# Side chains at the interface of a minibinder and an SCP2 domain protein

The target is a bacterial SCP2 sterol-binding domain-containing protein.

Target sequence: MTRASAWGPASPSDRPRQGDDMADEPMTVAEVFEMMPRRFNGEAATGIDATYQFELTGEGGGTYHVTVGDGSCAVGQGPTDNANITITMQASDYLDMINGRLNPQMAFMAGKLKIKGDMNLALKMQQLFPST

Starting minibinder sequence: MSLLELVREFRRVLREAIRSNAPVEDIRRALRRYIRRFERYVREEEGASDEHRRIAQLVADGAKIVNAEEDDSNFRAYVVMLAQALTFVIARLE

Backbone model:
Amino acid sequence: MTRASAWGPASPSDRPRQGDDMADEPMTVAEVFEMMPRRFNGEAATGIDATYQFELTGEGGGTYHVTVGDGSCAVGQGPTDNANITITMQASDYLDMINGRLNPQMAFMAGKLKIKGDMNLALKMQQLFPST
Amino acid sequence: MSLLELVREFRRVLREAIRSNAPVEDIRRALRRYIRRFERYVREEEGASDEHRRIAQLVADGAKIVNAEEDDSNFRAYVVMLAQALTFVIARLE
């Protein structure tokens, strides 16, 4: 199932956020990764055993790794020797992407999203962390 | 030929190559051909807007990124990503 509309909401840019005090303060990279296990789609992870490394450059960036095991997701800070795929982006571009301001396929085409390793795991990321 | 028609043709060629599991070299040759066509559009198409020239160059540059991938399995996955990106380009031009 590769249709975005089949089980995802409309683009986040088309929806008002549910009200809370964070509406005027965008999440930082660190906050995004802290919340990532809560946004994880465990059902889509069935049969996946992989470690994604994120190298987020520039102001507010950092290196994170996300380990996906059958039905679970664990996040660590810093590089790992076990990454199956490394994703490199400027931190600001990454935040634009997860906030719906930058389309991942367009970011890839524009060279803003760089991928080293198993590209098939990159294609699966949209299923693991669907927009809500 | 309009930019929209050129992008649609490119996506159609890529989608057929994906569906048919075309040989990697045939896909690389198609990528090189379309890179040249988009860059010709940028240089020579009279009446093209600055926005359309920027889009044409963006598509050409994206195809170059894909064709630079040396690993055949990763290359095929990059072709899929490029075809998906062209759907968004088409929507922007329509």

All structures and all shifts in binding described here come from computation, and none has been checked by experiment.

## Helix 4 and the target's methionines

The first mutant combines N67L in binder helix 3 with A77G and I90V in helix 4. Only A77 has a steady partner beforehand, target M119. Computed binding goes up, and all three mutations enter the baseline, the best design so far, on which each new mutant is built.

G77 just grazes target M119, N120 and L123, while L67 and V90 make no lasting contact. Removing a methyl group may let the helix settle closer to the target, but the gain cannot be assigned to any one mutation.

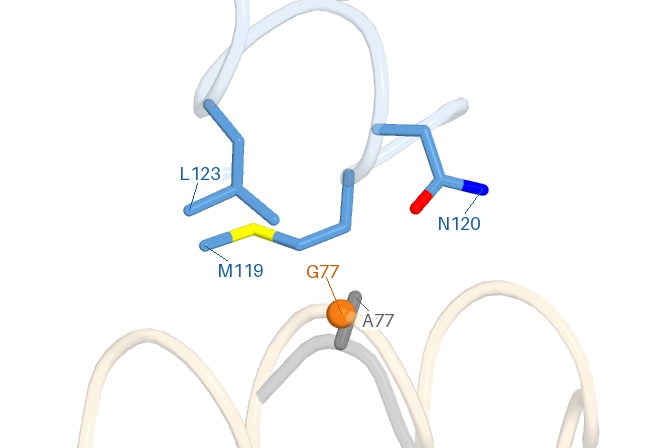
A77G beside target M119, N120 and L123, with the old side chain in gray, the new one in orange and target residues in blue. Throughout, dashed lines are the polar contacts of just the one model drawn; the discussion ignores those that don't recur across predictions.

V89Y places a large aromatic ring farther along helix 4, where valine rests against target M106. The mutation is computed to be unfavorable and is dropped. Tyrosine still meets M106, but binder L58 loses target M109 and A110, and binder A85 loses target Q105. The extra bulk probably pushes neighboring surfaces apart.

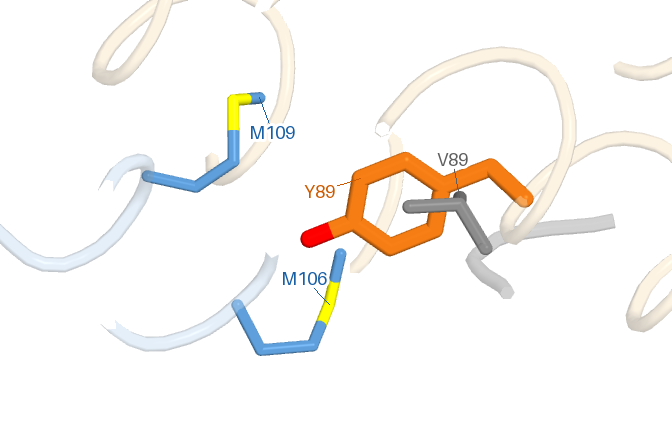
V89Y with target M106 and M109.

The next mutant carries G62Y, Q84V and F88L. G62 in helix 3 brushes target M109; in helix 4, Q84 hydrogen-bonds to target Q105, and F88 lies against target N103, Q105 and M106. Computed binding goes down sharply, so the baseline stays. The mutant cannot be placed reliably on the target, leaving its contacts unknown. Crowding at binder position 62 and valine's inability to replace the glutamine hydrogen bond are both plausible causes.

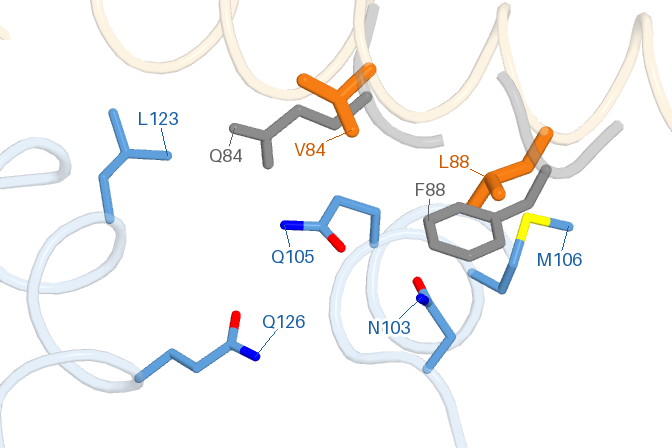
F88L and Q84V near target N103, Q105 and M106.

M81D, Q84H and F88H alter two of the same sites along with binder M81, which nestles among target F108, I115, M119 and L123. This mutant is far inferior by the score and is discarded. It too yields no dependable model of the complex. Aspartate is a natural suspect, since burying a charge among hydrophobic groups strips away its water without compensation, though the histidines may contribute.

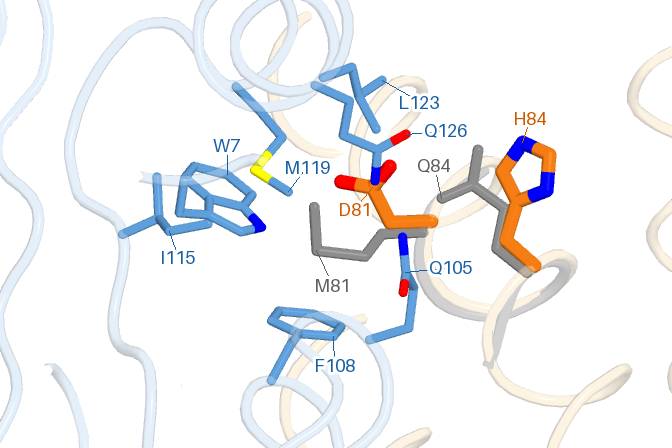
M81D and Q84H laid onto the baseline pose, near target Q105, F108, I115, M119 and L123.

## The target loop around G117

N74K replaces a helix 4 asparagine that hydrogen-bonds to the backbone of target G117 and M119 and leans on target D118 and M119. Computed binding goes down, and asparagine is retained. Lysine only skims target K116, G117 and M119. Binder I65 also loses target F108, and binder M81 loses target M119. A short amide seems to fit this backbone in a way that a long, flexible amine does not.

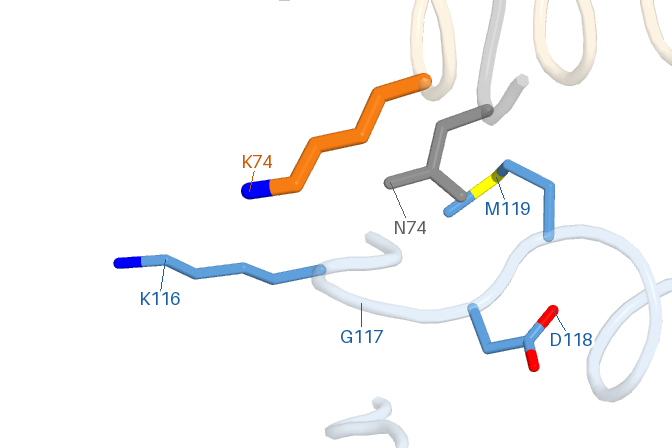
N74K alongside target K116, G117, D118 and M119.

G62I, N74W and G77P change that asparagine together with two glycines: G62 lightly touches target M109, and G77 lightly touches target M119, N120 and L123. The combination is computed to be strongly unfavorable and is not kept. With no trustworthy bound arrangement, only general chemistry can suggest why. Proline tends to disrupt helices, tryptophan cannot reproduce an amide's hydrogen bonds, and isoleucine needs more room than glycine.

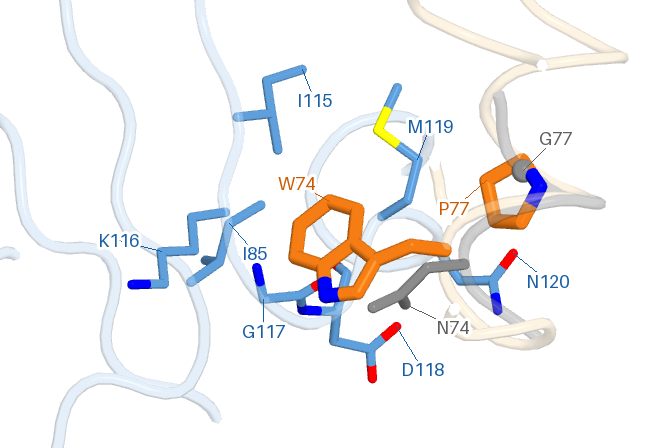
N74W and G77P superimposed on the baseline pose, with target I115 through N120.

S73D adds a negative charge at a helix 4 serine that has only glancing contact with target N120. Computed binding is essentially unchanged, and the baseline keeps serine. Aspartate finds no steady partner, which suggests that it stays in water at the rim of the interface, where a charge costs little.

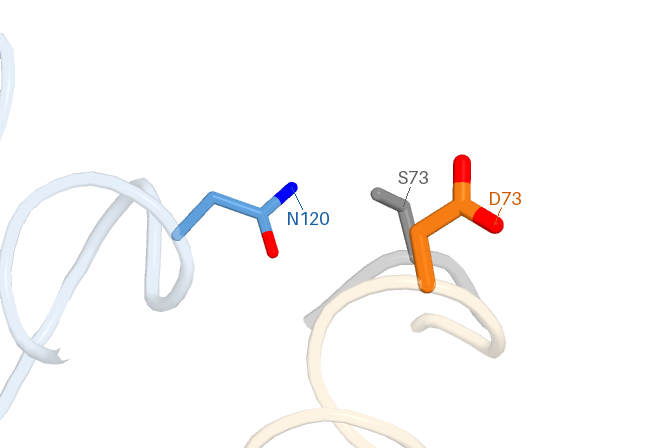
S73D next to target N120.

## The patch around target F108 and M109

In helix 3, I65H swaps out an isoleucine that sits against target F108. The mutant is inferior by the score and is set aside. Histidine still touches F108, but binder N74 loses its hydrogen bonds to the backbone of target G117 and M119. The flatter, more polar side chain may shift how the binder sits, so a mutation can keep its own partner and still disturb another site.

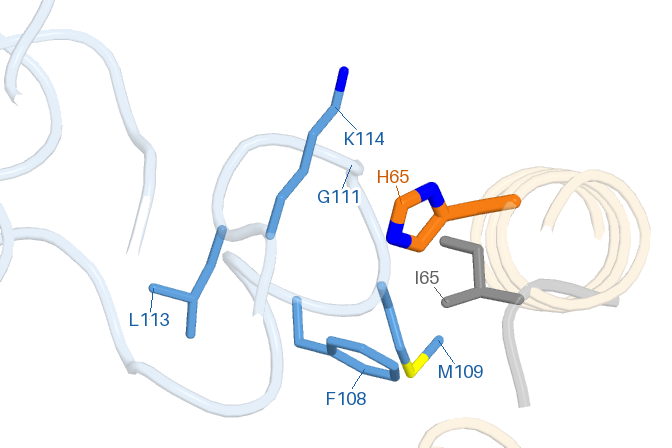
I65H with target F108, M109, G111 and L113.

V59I and Y78F come as a pair. V59 in helix 3 scarcely reaches target M109, while Y78 in helix 4 contacts target F108 and M119 and hydrogen-bonds to the backbone of target I115. The pair is computed to be favorable, and both mutations join the baseline.

I59 now packs against target M109. F78 gives up the hydrogen bond but lies against target F108, I115 and M119. Fuller hydrophobic packing is a likely explanation, although neither mutation is tested alone.

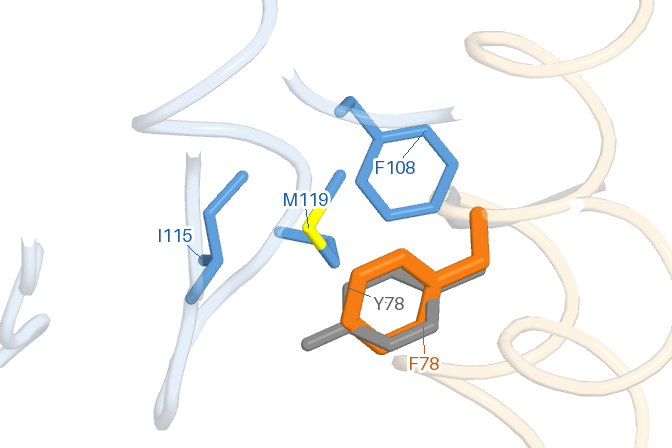
Y78F among target F108, I115 and M119.

## The edge near target N103 and the hydrophobic center

F88H now appears alone, at a ring that touches target N103 and Q105 in the current baseline. By the score the two designs are about level, and phenylalanine stays. Histidine hydrogen-bonds to target N103 and contacts both it and target M106, so this edge apparently accepts a polar ring. That points toward M81D or Q84H as the source of the earlier large loss, although the baseline has since changed.

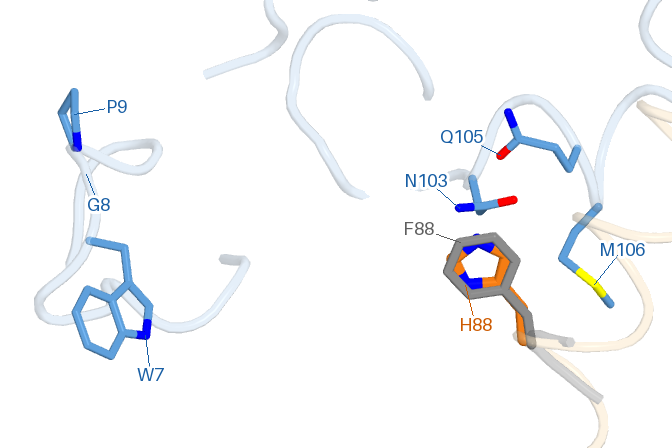
F88H near target N103, Q105 and M106.

V66L lengthens a helix 3 side chain that abuts target F108. Computed binding goes down, so valine remains. Leucine touches the same residue, and the contacts do not explain the loss.

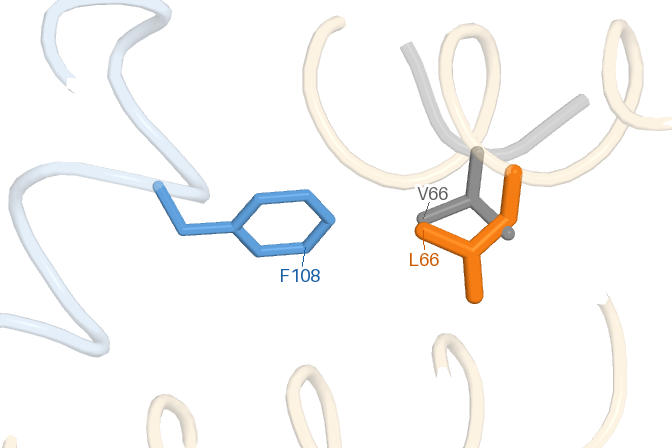
V66L facing target F108.

F78L, V80I and V89Y all fall in helix 4. F78 meets target F108, I115 and M119, V80 meets target L123, and V89 meets target M106. The score puts this mutant far below the baseline, and it is dropped.

L78 keeps target F108 and M119 but no longer reaches I115. I80 stays on target L123, and Y89 touches target M106 and M109. Binder L58 again loses target M109 and A110, as with V89Y alone, and binder N74 loses its hydrogen bond to target M119. Crowding by tyrosine may be compounded by the shorter reach of leucine.

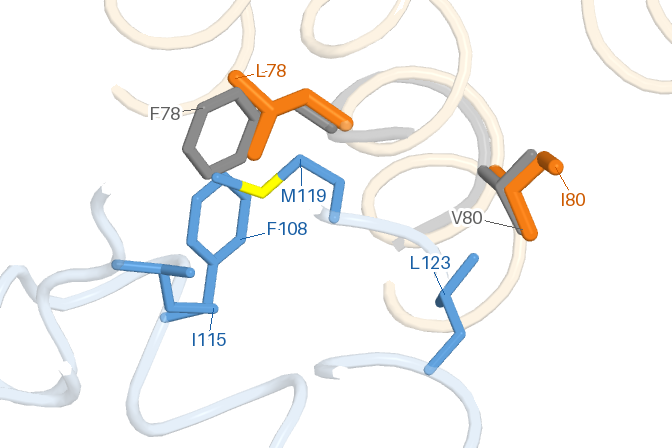
F78L and V80I with target F108, I115, M119 and L123.

F78I and F88D remove two binder rings, the first lying on target F108, I115 and M119, the second on target N103 and Q105. Together they are computed to be highly unfavorable, and neither is carried forward. I78 keeps target F108 and M119 but, like leucine, misses I115. D88 makes only a hydrogen bond to target N103, and binder M81 loses target M119. Insufficient reach at position 78 would fit both this mutant and the previous one, though the new charge may also cost something.

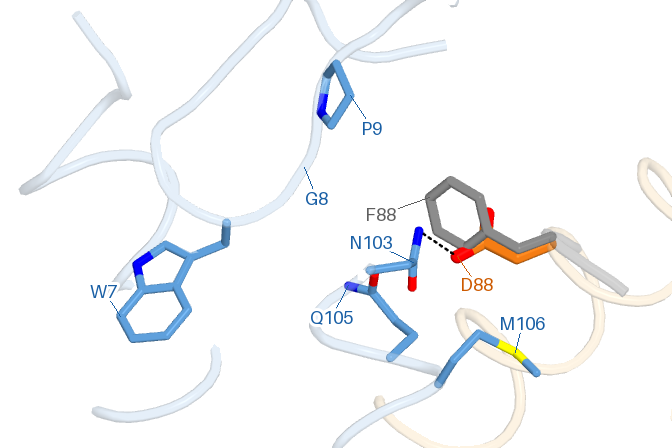
F88D beside target N103, Q105 and M106.

M81F puts a ring where methionine fits among target F108, I115, M119 and L123. Computed binding holds about steady, and the baseline keeps methionine. Phenylalanine spreads across target W7, P104, Q105, F108, L113, M119 and L123 while losing I115. The site seems to tolerate different hydrophobic shapes, but a wider footprint need not improve predicted affinity.

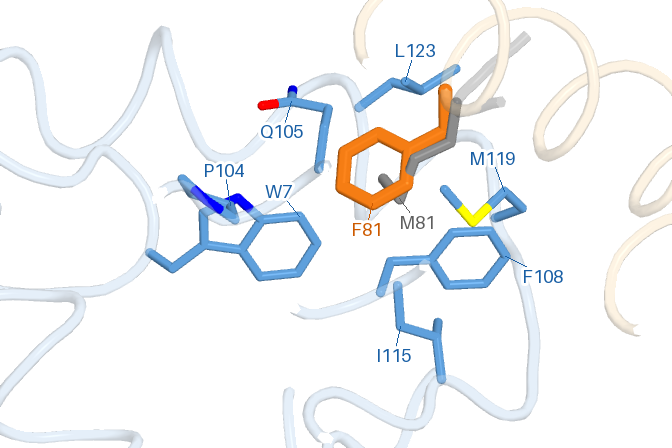
M81F among target W7, P104, Q105, F108, I115, M119 and L123.

F78K introduces a charged side chain in place of the ring that contacts target F108, I115 and M119. The mutant is superior by the score and becomes the baseline. Lysine still packs against target F108 and M119, and it hydrogen-bonds to the backbone of target I115, as the original tyrosine does.

Its methylene chain probably supplies hydrophobic surface while its amine reaches a backbone carbonyl. Tyrosine, phenylalanine and lysine all engage target I115, whereas leucine and isoleucine do not, so reach may matter more here than hydrophobicity alone.

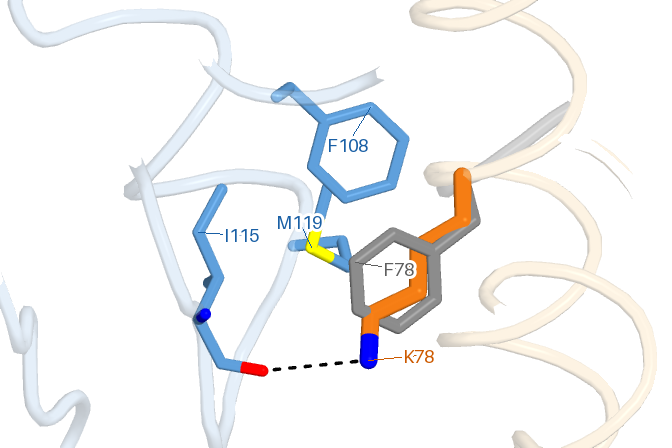
F78K with target F108, I115 and M119.

F88A trims to a methyl group the ring that now covers target N103, Q105 and M106. The mutation is computed to be roughly neutral and is not adopted. Alanine retains only target M106. Taken with F88H, this suggests that the phenyl ring contributes little despite its visible contacts.

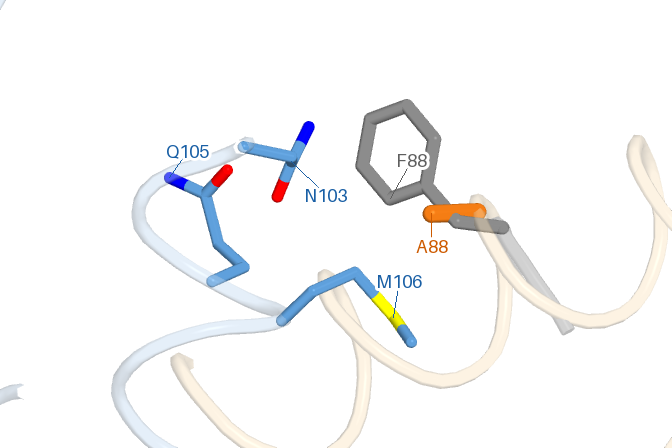
F88A near target N103, Q105 and M106.

## The interface as a whole

The best design overall carries V59I, N67L, A77G, Y78K and I90V relative to the start, and its computed binding is far stronger.

Final minibinder sequence: MSLLELVREFRRVLREAIRSNAPVEDIRRALRRYIRRFERYVREEEGASDEHRRIAQLIADGAKIVLAEEDDSNFRGKVVMLAQALTFVVARLE

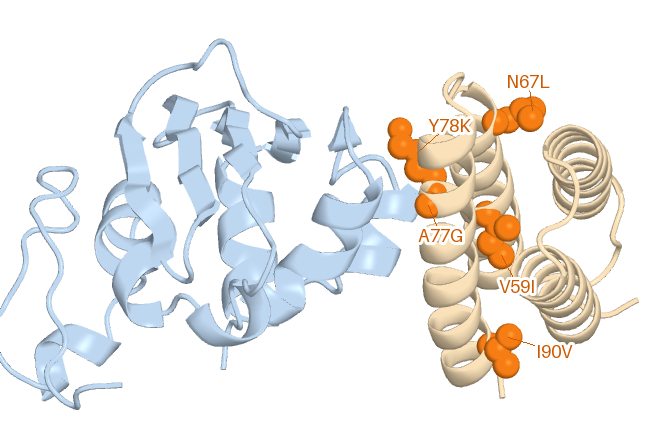
The final complex, with the target in pale blue, the binder in pale orange and side chains that differ from the start as orange spheres.

The predictions favor a hydrophobic binder face flanked by hydrogen bonds to the target's backbone. On helix 3, that means aliphatic side chains: L58 and I59 against target M109, and I65 and V66 against target F108. Histidine at 65 and leucine at 66 are both disfavored.

On helix 4, they favor asparagine at 74 for the backbone of target G117 and M119. Position 78 does best with a long side chain that reaches target I115, with lysine preferred to phenylalanine. Position 81 suits a large hydrophobic residue, either methionine or phenylalanine, and position 89 suits a compact valine against target M106. Binder Q84 keeps its hydrogen bond to target Q105, though its value is never isolated, while positions 73 and 88 allow some variation.

The predictions argue against lysine at 74 and tyrosine at 89. Less directly, the combined mutants warn against bulk at 62, proline at 77, short branched side chains at 78 and a buried charge at 81.